Target, a small-conductance mechanosensitive channel from Paracoccaceae (possibly one domain of it): MPNSEIWNQVITNYSVYDTRRAEWTFGVGYGSNLAEAERVIRDTILSDERSKTEPEPFIQVNNLGESSVDFLVRVWVSSADHFQYQADMKRKVKEALDANGIEIPFPARTLYQVGPE

Starting nanobody: QVQLQESGGGLVQAGGSLRLSCAASGRISDNLWMGWFRQAPGKEREFVATVSRSGDNTVYADFVKGRFTLSRDNAKNMVYLQMNSLKPEDTAVYYCGAVKIYRGRIYESLVHYWGQGTQVTVSS

Folding the sequences together gives this model.
Amino acid sequence: MPNSEIWNQVITNYSVYDTRRAEWTFGVGYGSNLAEAERVIRDTILSDERSKTEPEPFIQVNNLGESSVDFLVRVWVSSADHFQYQADMKRKVKEALDANGIEIPFPARTLYQVGPE
Amino acid sequence: QVQLQESGGGLVQAGGSLRLSCAASGRISDNLWMGWFRQAPGKEREFVATVSRSGDNTVYADFVKGRFTLSRDNAKNMVYLQMNSLKPEDTAVYYCGAVKIYRGRIYESLVHYWGQGTQVTVSS
């Protein structure tokens, strides 16, 4: 295994830039593999060049809802990108979860069975 | 989309020098560091050097040992790798890449744009 030493001094070199935080909540079904869901969300975020990695993206289960386990997601981006990025990533994450077979619940209550007549 | 084009590769004798250039055709996100990677025959691609958007932070692989100097010209969308004191083991295809740094590390999967590569051959 080649272990090119990856530098750590980068951490101290971040400057204050004109940035804003994007934030979302993504619900997944209770039967979902949460580690897989987190990985899919993280990979989707990191694949978008607008997503900053300092501060690091925050991705954690934040709520156990009635029909879903909710991930809170926070990512910093440039202020100029914030609006479009927020909209784009809603779609991208939802599509990535679907593509990886992770159930995104909807509030399904069977109201009544409509009988054949 | 962004395309990266390398130039400046060639044949050089051990101890010699080459300067590689990388031109970007488009705006590169300020989140991306520009750098160089290389792949010798039969080996995996490895990190060589990278420089931040501002040019203030430059990181080199340990094997460089001060032999290579990386610089960035944002006005021209250019990145340069000055390679001095070249050794036969520096023989490789050199790729320009635009990479996102994650948790203080460089991951091949987080290179968002790759150049096509330029051959550097160092004869003994």
């Amino acid at each position: 295994m080649p272990n090119s030493e990856i530098w750590n001094q980068v951490i101290t070199n971040y400057s204050v830039y004109d940035t804003r935080r994007a934030e979302w909540t993504f619900g997944v079904g209770y039967g979902s593999n949460l580690a897989e869901a987190e990985r899919v969300i993280r990979d989707t975020i990191l694949s978008d060049e607008r997503s900053k990695t300092e501060p690091e993206p925050f991705i954690q289960v934040n709520n156990l809802g009635e029909s879903s386990v909710d991930f809170l997601v926070r990512v910093w981006v440039s202020s100029a990108d914030h609006f479009q990025y927020q909209a784009d990533m809603k779609r991208k994450v939802k599509e990535a979860l679907d593509a990886n077979g992770i159930e995104i619940p909807f509030p399904a209550r069977t109201l009544y069975q409509v009988g054949p007549e | 989309q962004v395309q990266l084009q390398e130039s400046g590769g060639g044949l050089v004798q051990a101890g010699g020098s080459l300067r590689l250039s990388c031109a970007a055709s488009g705006r590169i996100s300020d989140n991306l560091w520009m750098g160089w990677f290389r792949q010798a025959p039969g080996k995996e691609r490895e990190f060589v050097a990278t420089v931040s958007r501002s040019g203030d932070n430059t990181v080199y692989a340990d094997f460089v040992k001060g032999r290579f100097t990386l610089s960035r010209d944002n006005a021209k969308n250019m990145v340069y790798l000055q390679m001095n004191s070249l050794k036969p083991e520096d023989t490789a295809v050199y790729y320009c890449g635009a990479v996102k740094i994650y948790r203080g590390r460089i991951y091949e999967s987080l290179v968002h744009y790759w150049g096509q590569g330029t051959q550097v051959t160092v004869s003994s």

The site comprises the target's helical Arg42, Ile45, Leu46 and Ser47, and loop residues Asp48 to Thr53 and Glu56. Numbering runs sequentially along each chain, not by an antibody scheme. All structures and binding effects here are computed, not measured. Each round edits the template, the best design so far.

How does p.Tyr102Gln+p.Leu110Met compare with the template? In CDR3, Tyr102 hydrogen-bonds to target Arg42 and Glu56 and rests against both, plus Leu46 and Thr53; Leu110 only grazes target Leu46. The variant is predicted to underperform badly, with no reliable pose. Losing the ring's broad contact is a plausible cause, though the edits cannot be separated.

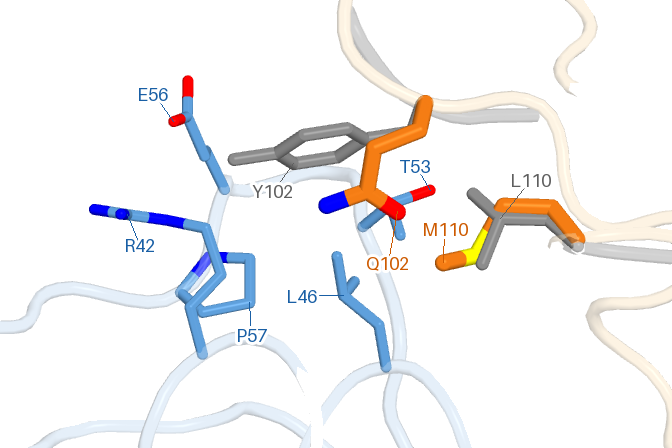
p.Tyr102Gln+p.Leu110Met overlaid on the template's pose near target Arg42, Leu46 and Glu56, with old side chains gray, new ones orange and target residues blue. Throughout, dashed lines are the polar contacts of just the one model drawn; only those that persist from model to model count as bonds in the text.

Does p.Tyr102Met+p.Arg103Glu weaken or strengthen the grip? Beside Tyr102, the binder's Arg103 forms a salt bridge with target Glu56 but lies near the like-charged target Arg42. The predicted grip weakens sharply, and the binder's placement becomes uncertain. Methionine lacks tyrosine's hydroxyl, and glutamate may repel Glu56; either could matter.

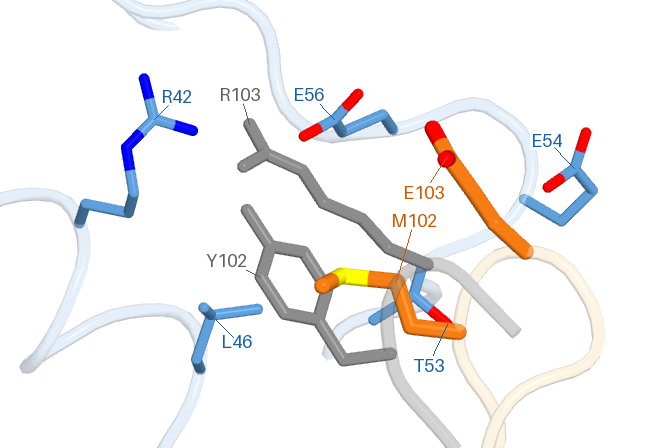
p.Tyr102Met+p.Arg103Glu near target Arg42, Leu46 and Glu56.

Should p.Trp33Glu+p.His112Phe be prioritized? Trp33 in CDR1 leans on target Trp7, and His112 in CDR3 on target Ser47 and Glu49. Yes, predicted binding rises, and this becomes the template. Glu33 has no lasting contact, while Phe112 covers target Ser47, Asp48 and Glu49. The pose shifts, and the binder's Ser29 loses its hydrogen bonds to Glu49. Phenylalanine may fit this turn better, but neither edit alone can be credited.

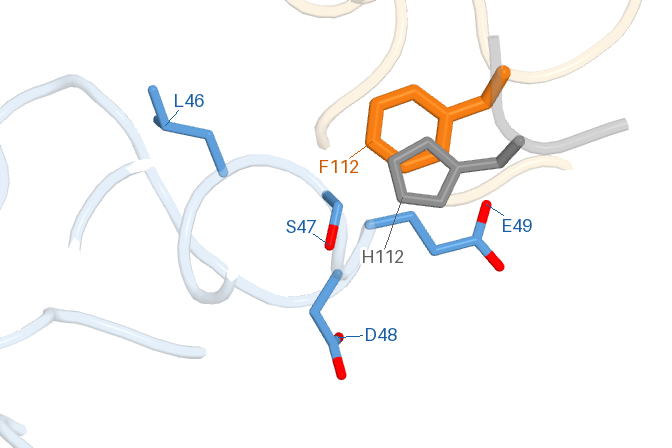
p.His112Phe beside target Ser47, Asp48 and Glu49.

True or false: p.Lys100Tyr would outperform the template? Lys100 in CDR3 hydrogen-bonds to the target backbone at Leu46, Asp48 and Ser51, and touches Glu49 and Thr53. False, it is predicted to fall far short, without a dependable pose. Lysine's slender, positively charged side chain probably reaches several backbone oxygens where the helix ends, which a rigid ring cannot do.

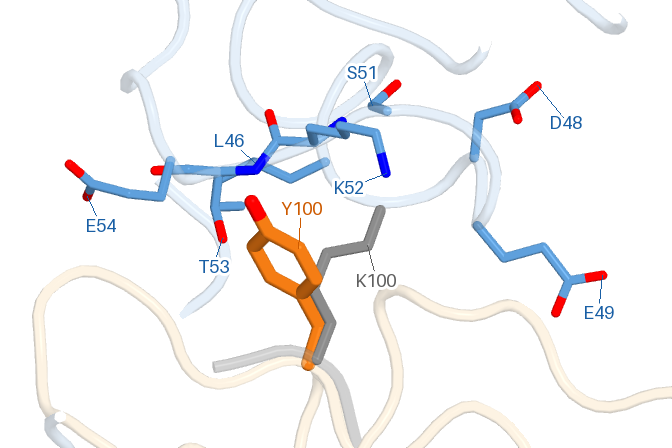
p.Lys100Tyr overlaid on the template's pose near target Leu46, Asp48 and Ser51.

Good or bad for binding: p.Asn31Tyr+p.Phe112His? Asn31 in CDR1 hydrogen-bonds to target Lys52 and the backbone of Glu49 and Arg50; Phe112 covers target Ser47 to Glu49. Very bad, by prediction, and no clear pose emerges. Losing asparagine's bonds may hurt, as may restoring the more polar histidine.

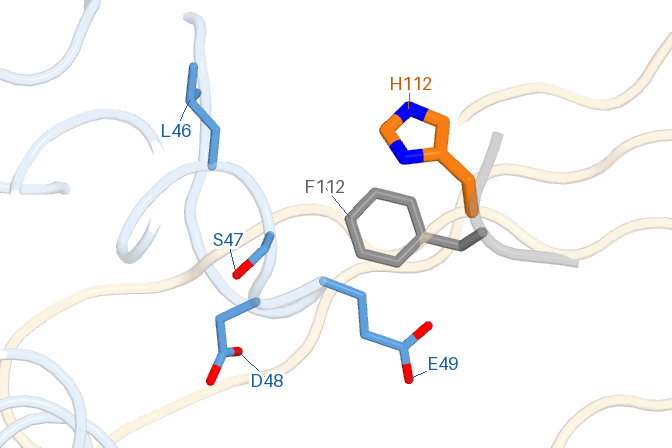
p.Phe112His overlaid on the template's pose near target Ser47, Asp48 and Glu49.

How does p.Tyr102Asp+p.Tyr113Asp measure up? Tyr102 now hydrogen-bonds to target Arg42 and lies against Leu46, Thr53 and Glu56, while Tyr113 in CDR3 touches and hydrogen-bonds to target Glu49. It is expected to underperform greatly, with no settled placement. Two rings give way to short acids beside target glutamates, likely costing contact and adding repulsion.

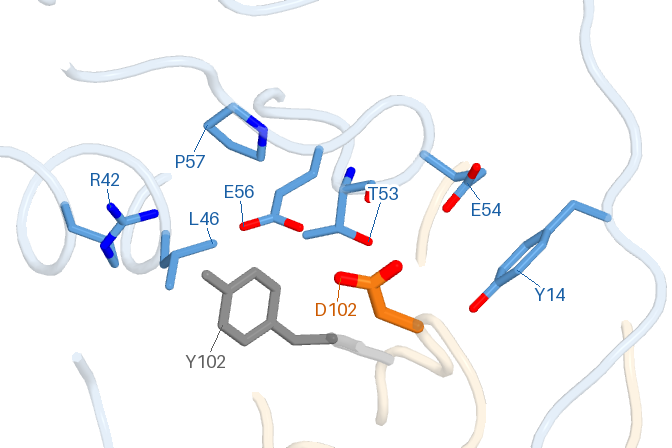
p.Tyr102Asp overlaid on the template's pose near target Arg42, Leu46 and Glu56.

Would p.Asn31Asp loosen or tighten the hold? The binder's Asn31 bonds to the target's Glu49 and Arg50 backbone and to Lys52. The modelled hold loosens drastically, leaving no trustworthy pose. Aspartate has nearly the same shape and might attract Lys52, but it cannot donate hydrogen bonds to backbone oxygens, which suggests the amide matters.

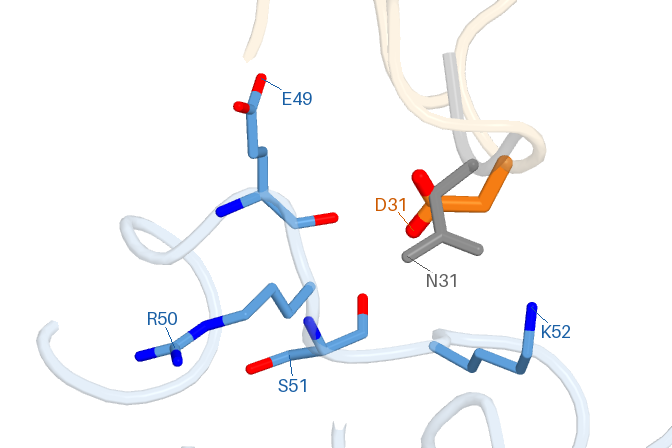
p.Asn31Asp overlaid on the template's pose near target Glu49, Arg50 and Lys52.

Does p.Leu32Tyr+p.Tyr107Asn deserve priority? Leu32 in CDR1 just brushes target Glu49, and Tyr107 in CDR3 has no regular target contact. No, predicted binding falls steeply and the pose is unresolved. The contacts do not explain this; either residue may support its loop's shape.

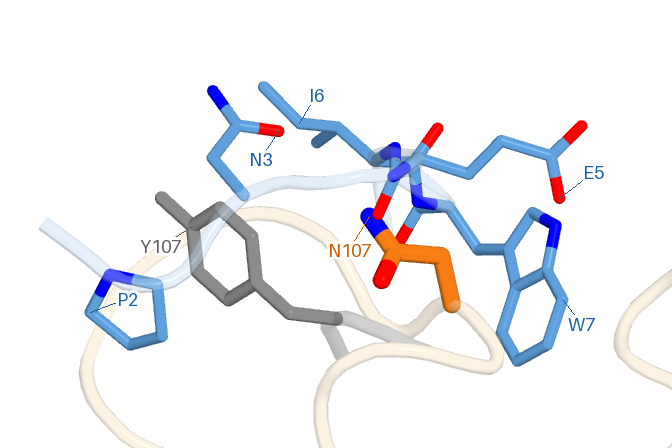
p.Tyr107Asn overlaid on the template's pose near target Glu5, Ile6 and Trp7.

Is it true that p.Tyr102Trp+p.Tyr107Gln would beat the template? The binder's Tyr102 spans target Arg42, Leu46, Thr53 and Glu56, while Tyr107 makes no consistent contact. No, it is predicted to trail far behind, with no convincing pose. Tryptophan keeps an aromatic face but is bulkier and lacks the hydroxyl. Replacing Tyr107 could also be responsible.

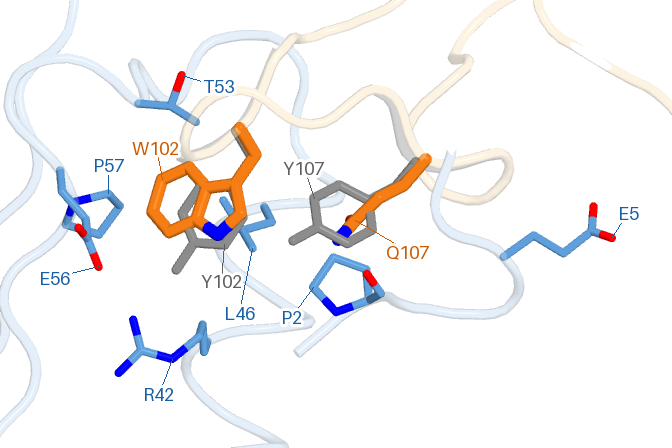
p.Tyr102Trp+p.Tyr107Gln overlaid on the template's pose near target Arg42, Leu46 and Glu56.

Is p.Leu110Asn good or bad for binding? In this template, CDR3's Leu110 sits against target Leu46. Very bad, the prediction says, and the binder finds no secure position. A polar amide probably cannot replace this hydrophobic contact between two leucines.

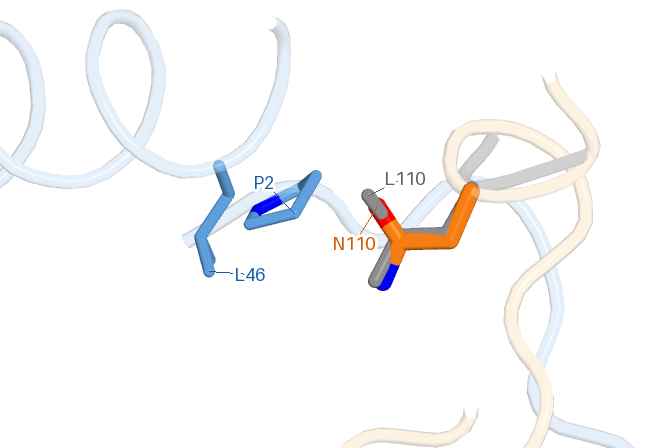
p.Leu110Asn overlaid on the template's pose near target Leu46.

How does p.Gly104Ala fare against the template? Gly104 in CDR3 has no sustained contact with the target. It is predicted roughly to match the template, which stays. Alanine makes no sustained contact either, so the loop apparently has room for a methyl group but gains nothing from it.

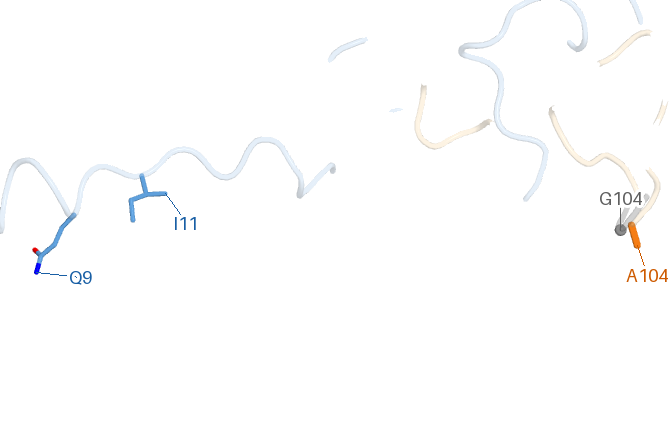
p.Gly104Ala near target Gln9 and Ile11.

Is the grip weaker or stronger with p.Ser29Asp+p.Ser109Ile? Ser29 in CDR1 touches target Glu49, whereas Ser109 in CDR3 has no stable contact. The computed grip is much weaker, and the pose is in doubt. Aspartate may repel Glu49, or the branched isoleucine may disturb CDR3.

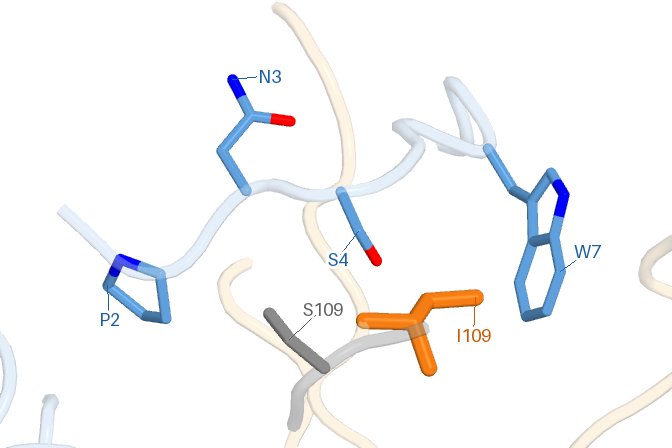
p.Ser109Ile overlaid on the template's pose near target Asn3, Ser4 and Trp7.

Should p.Asp56Gly+p.Glu108Thr be made ahead of the template? Neither Asp56 in CDR2 nor Glu108 in CDR3 touches the target consistently. Yes, predicted binding rises, and the template takes both edits. The new residues also lack lasting contacts, but the pose shifts and the binder's Leu32 settles against target Glu49. Shedding two negative charges may suit a site with several acids, though direct contacts cannot confirm that or separate the edits.

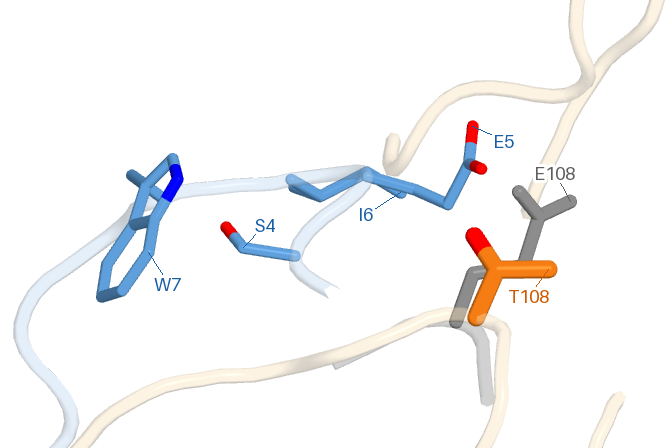
p.Glu108Thr near target Glu5, Ile6 and Trp7.

True or false: p.Ile106Ala would surpass the template? Ile106 in CDR3 touched target Trp7 in the starting design but now has no regular contact. True, it is predicted to do better and is carried forward. Ala106 has no regular contact either, and the pose shifts again. The contacts give no explanation; less bulk may let the loop settle differently.

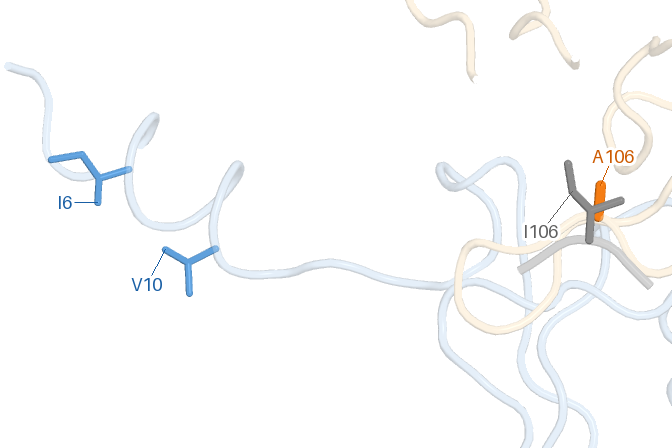
p.Ile106Ala near target Ile6 and Val10.

Good or bad: p.Asn31Tyr on its own? The binder's Asn31 still hydrogen-bonds to target Lys52 and the backbone of Glu49 and Arg50. Very bad for predicted binding, so the template stays. Tyr31 lies against target Glu49, Arg50, Lys52 and Ser78, and hydrogen-bonds to Asp81 and the Ser78 backbone. However, asparagine's bonds disappear, and the binder's Ser29 leaves Glu49. As with aspartate, the lost amide seems to matter more than what replaces it.

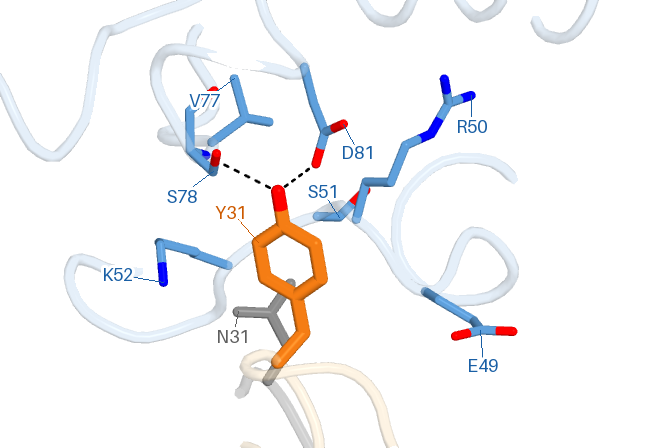
p.Asn31Tyr among target Glu49, Arg50, Lys52, Ser78 and Asp81.

The best design carries p.Trp33Glu+p.Asp56Gly+p.Ile106Ala+p.Glu108Thr+p.His112Phe. It is predicted to bind far better than the start, with a confidently modelled interface.

Final sequence: QVQLQESGGGLVQAGGSLRLSCAASGRISDNLEMGWFRQAPGKEREFVATVSRSGGNTVYADFVKGRFTLSRDNAKNMVYLQMNSLKPEDTAVYYCGAVKIYRGRAYTSLVFYWGQGTQVTVSS

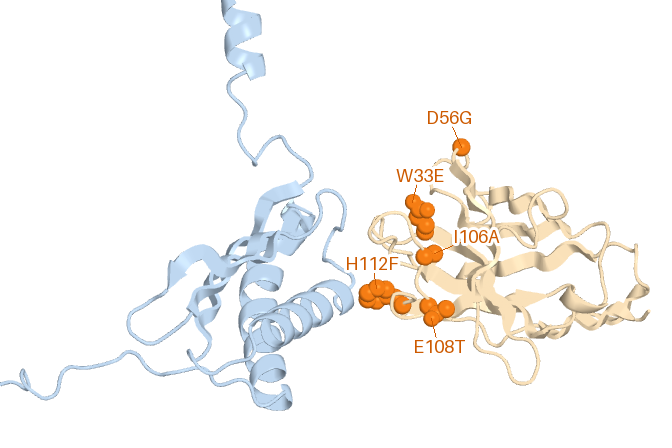
The final complex, with the target pale blue, the binder pale orange and side chains that differ from the start as orange spheres.

The predictions favor a binder that donates hydrogen bonds to the target's loop backbone from Asp48 to Ser51, through an amide at binder position 31 and a lysine at 100. They also favor a hydrophobic leucine at 110 against target Leu46. Single edits support all three.

With less certainty, since they were changed only in pairs, the predictions favor Tyr102 between target Arg42 and Glu56, Arg103 paired with Glu56, and aromatic Phe112 and Tyr113 around target Glu49, where the binder's Ser29 and Leu32 also rest. Away from direct contact, they favor a small residue at 106, keeping Tyr107, and uncharged residues at 56 and 108 together. They disfavor new acids near target Glu49 or Glu56, bulky rings at 31 or 100, and a polar amide at 110.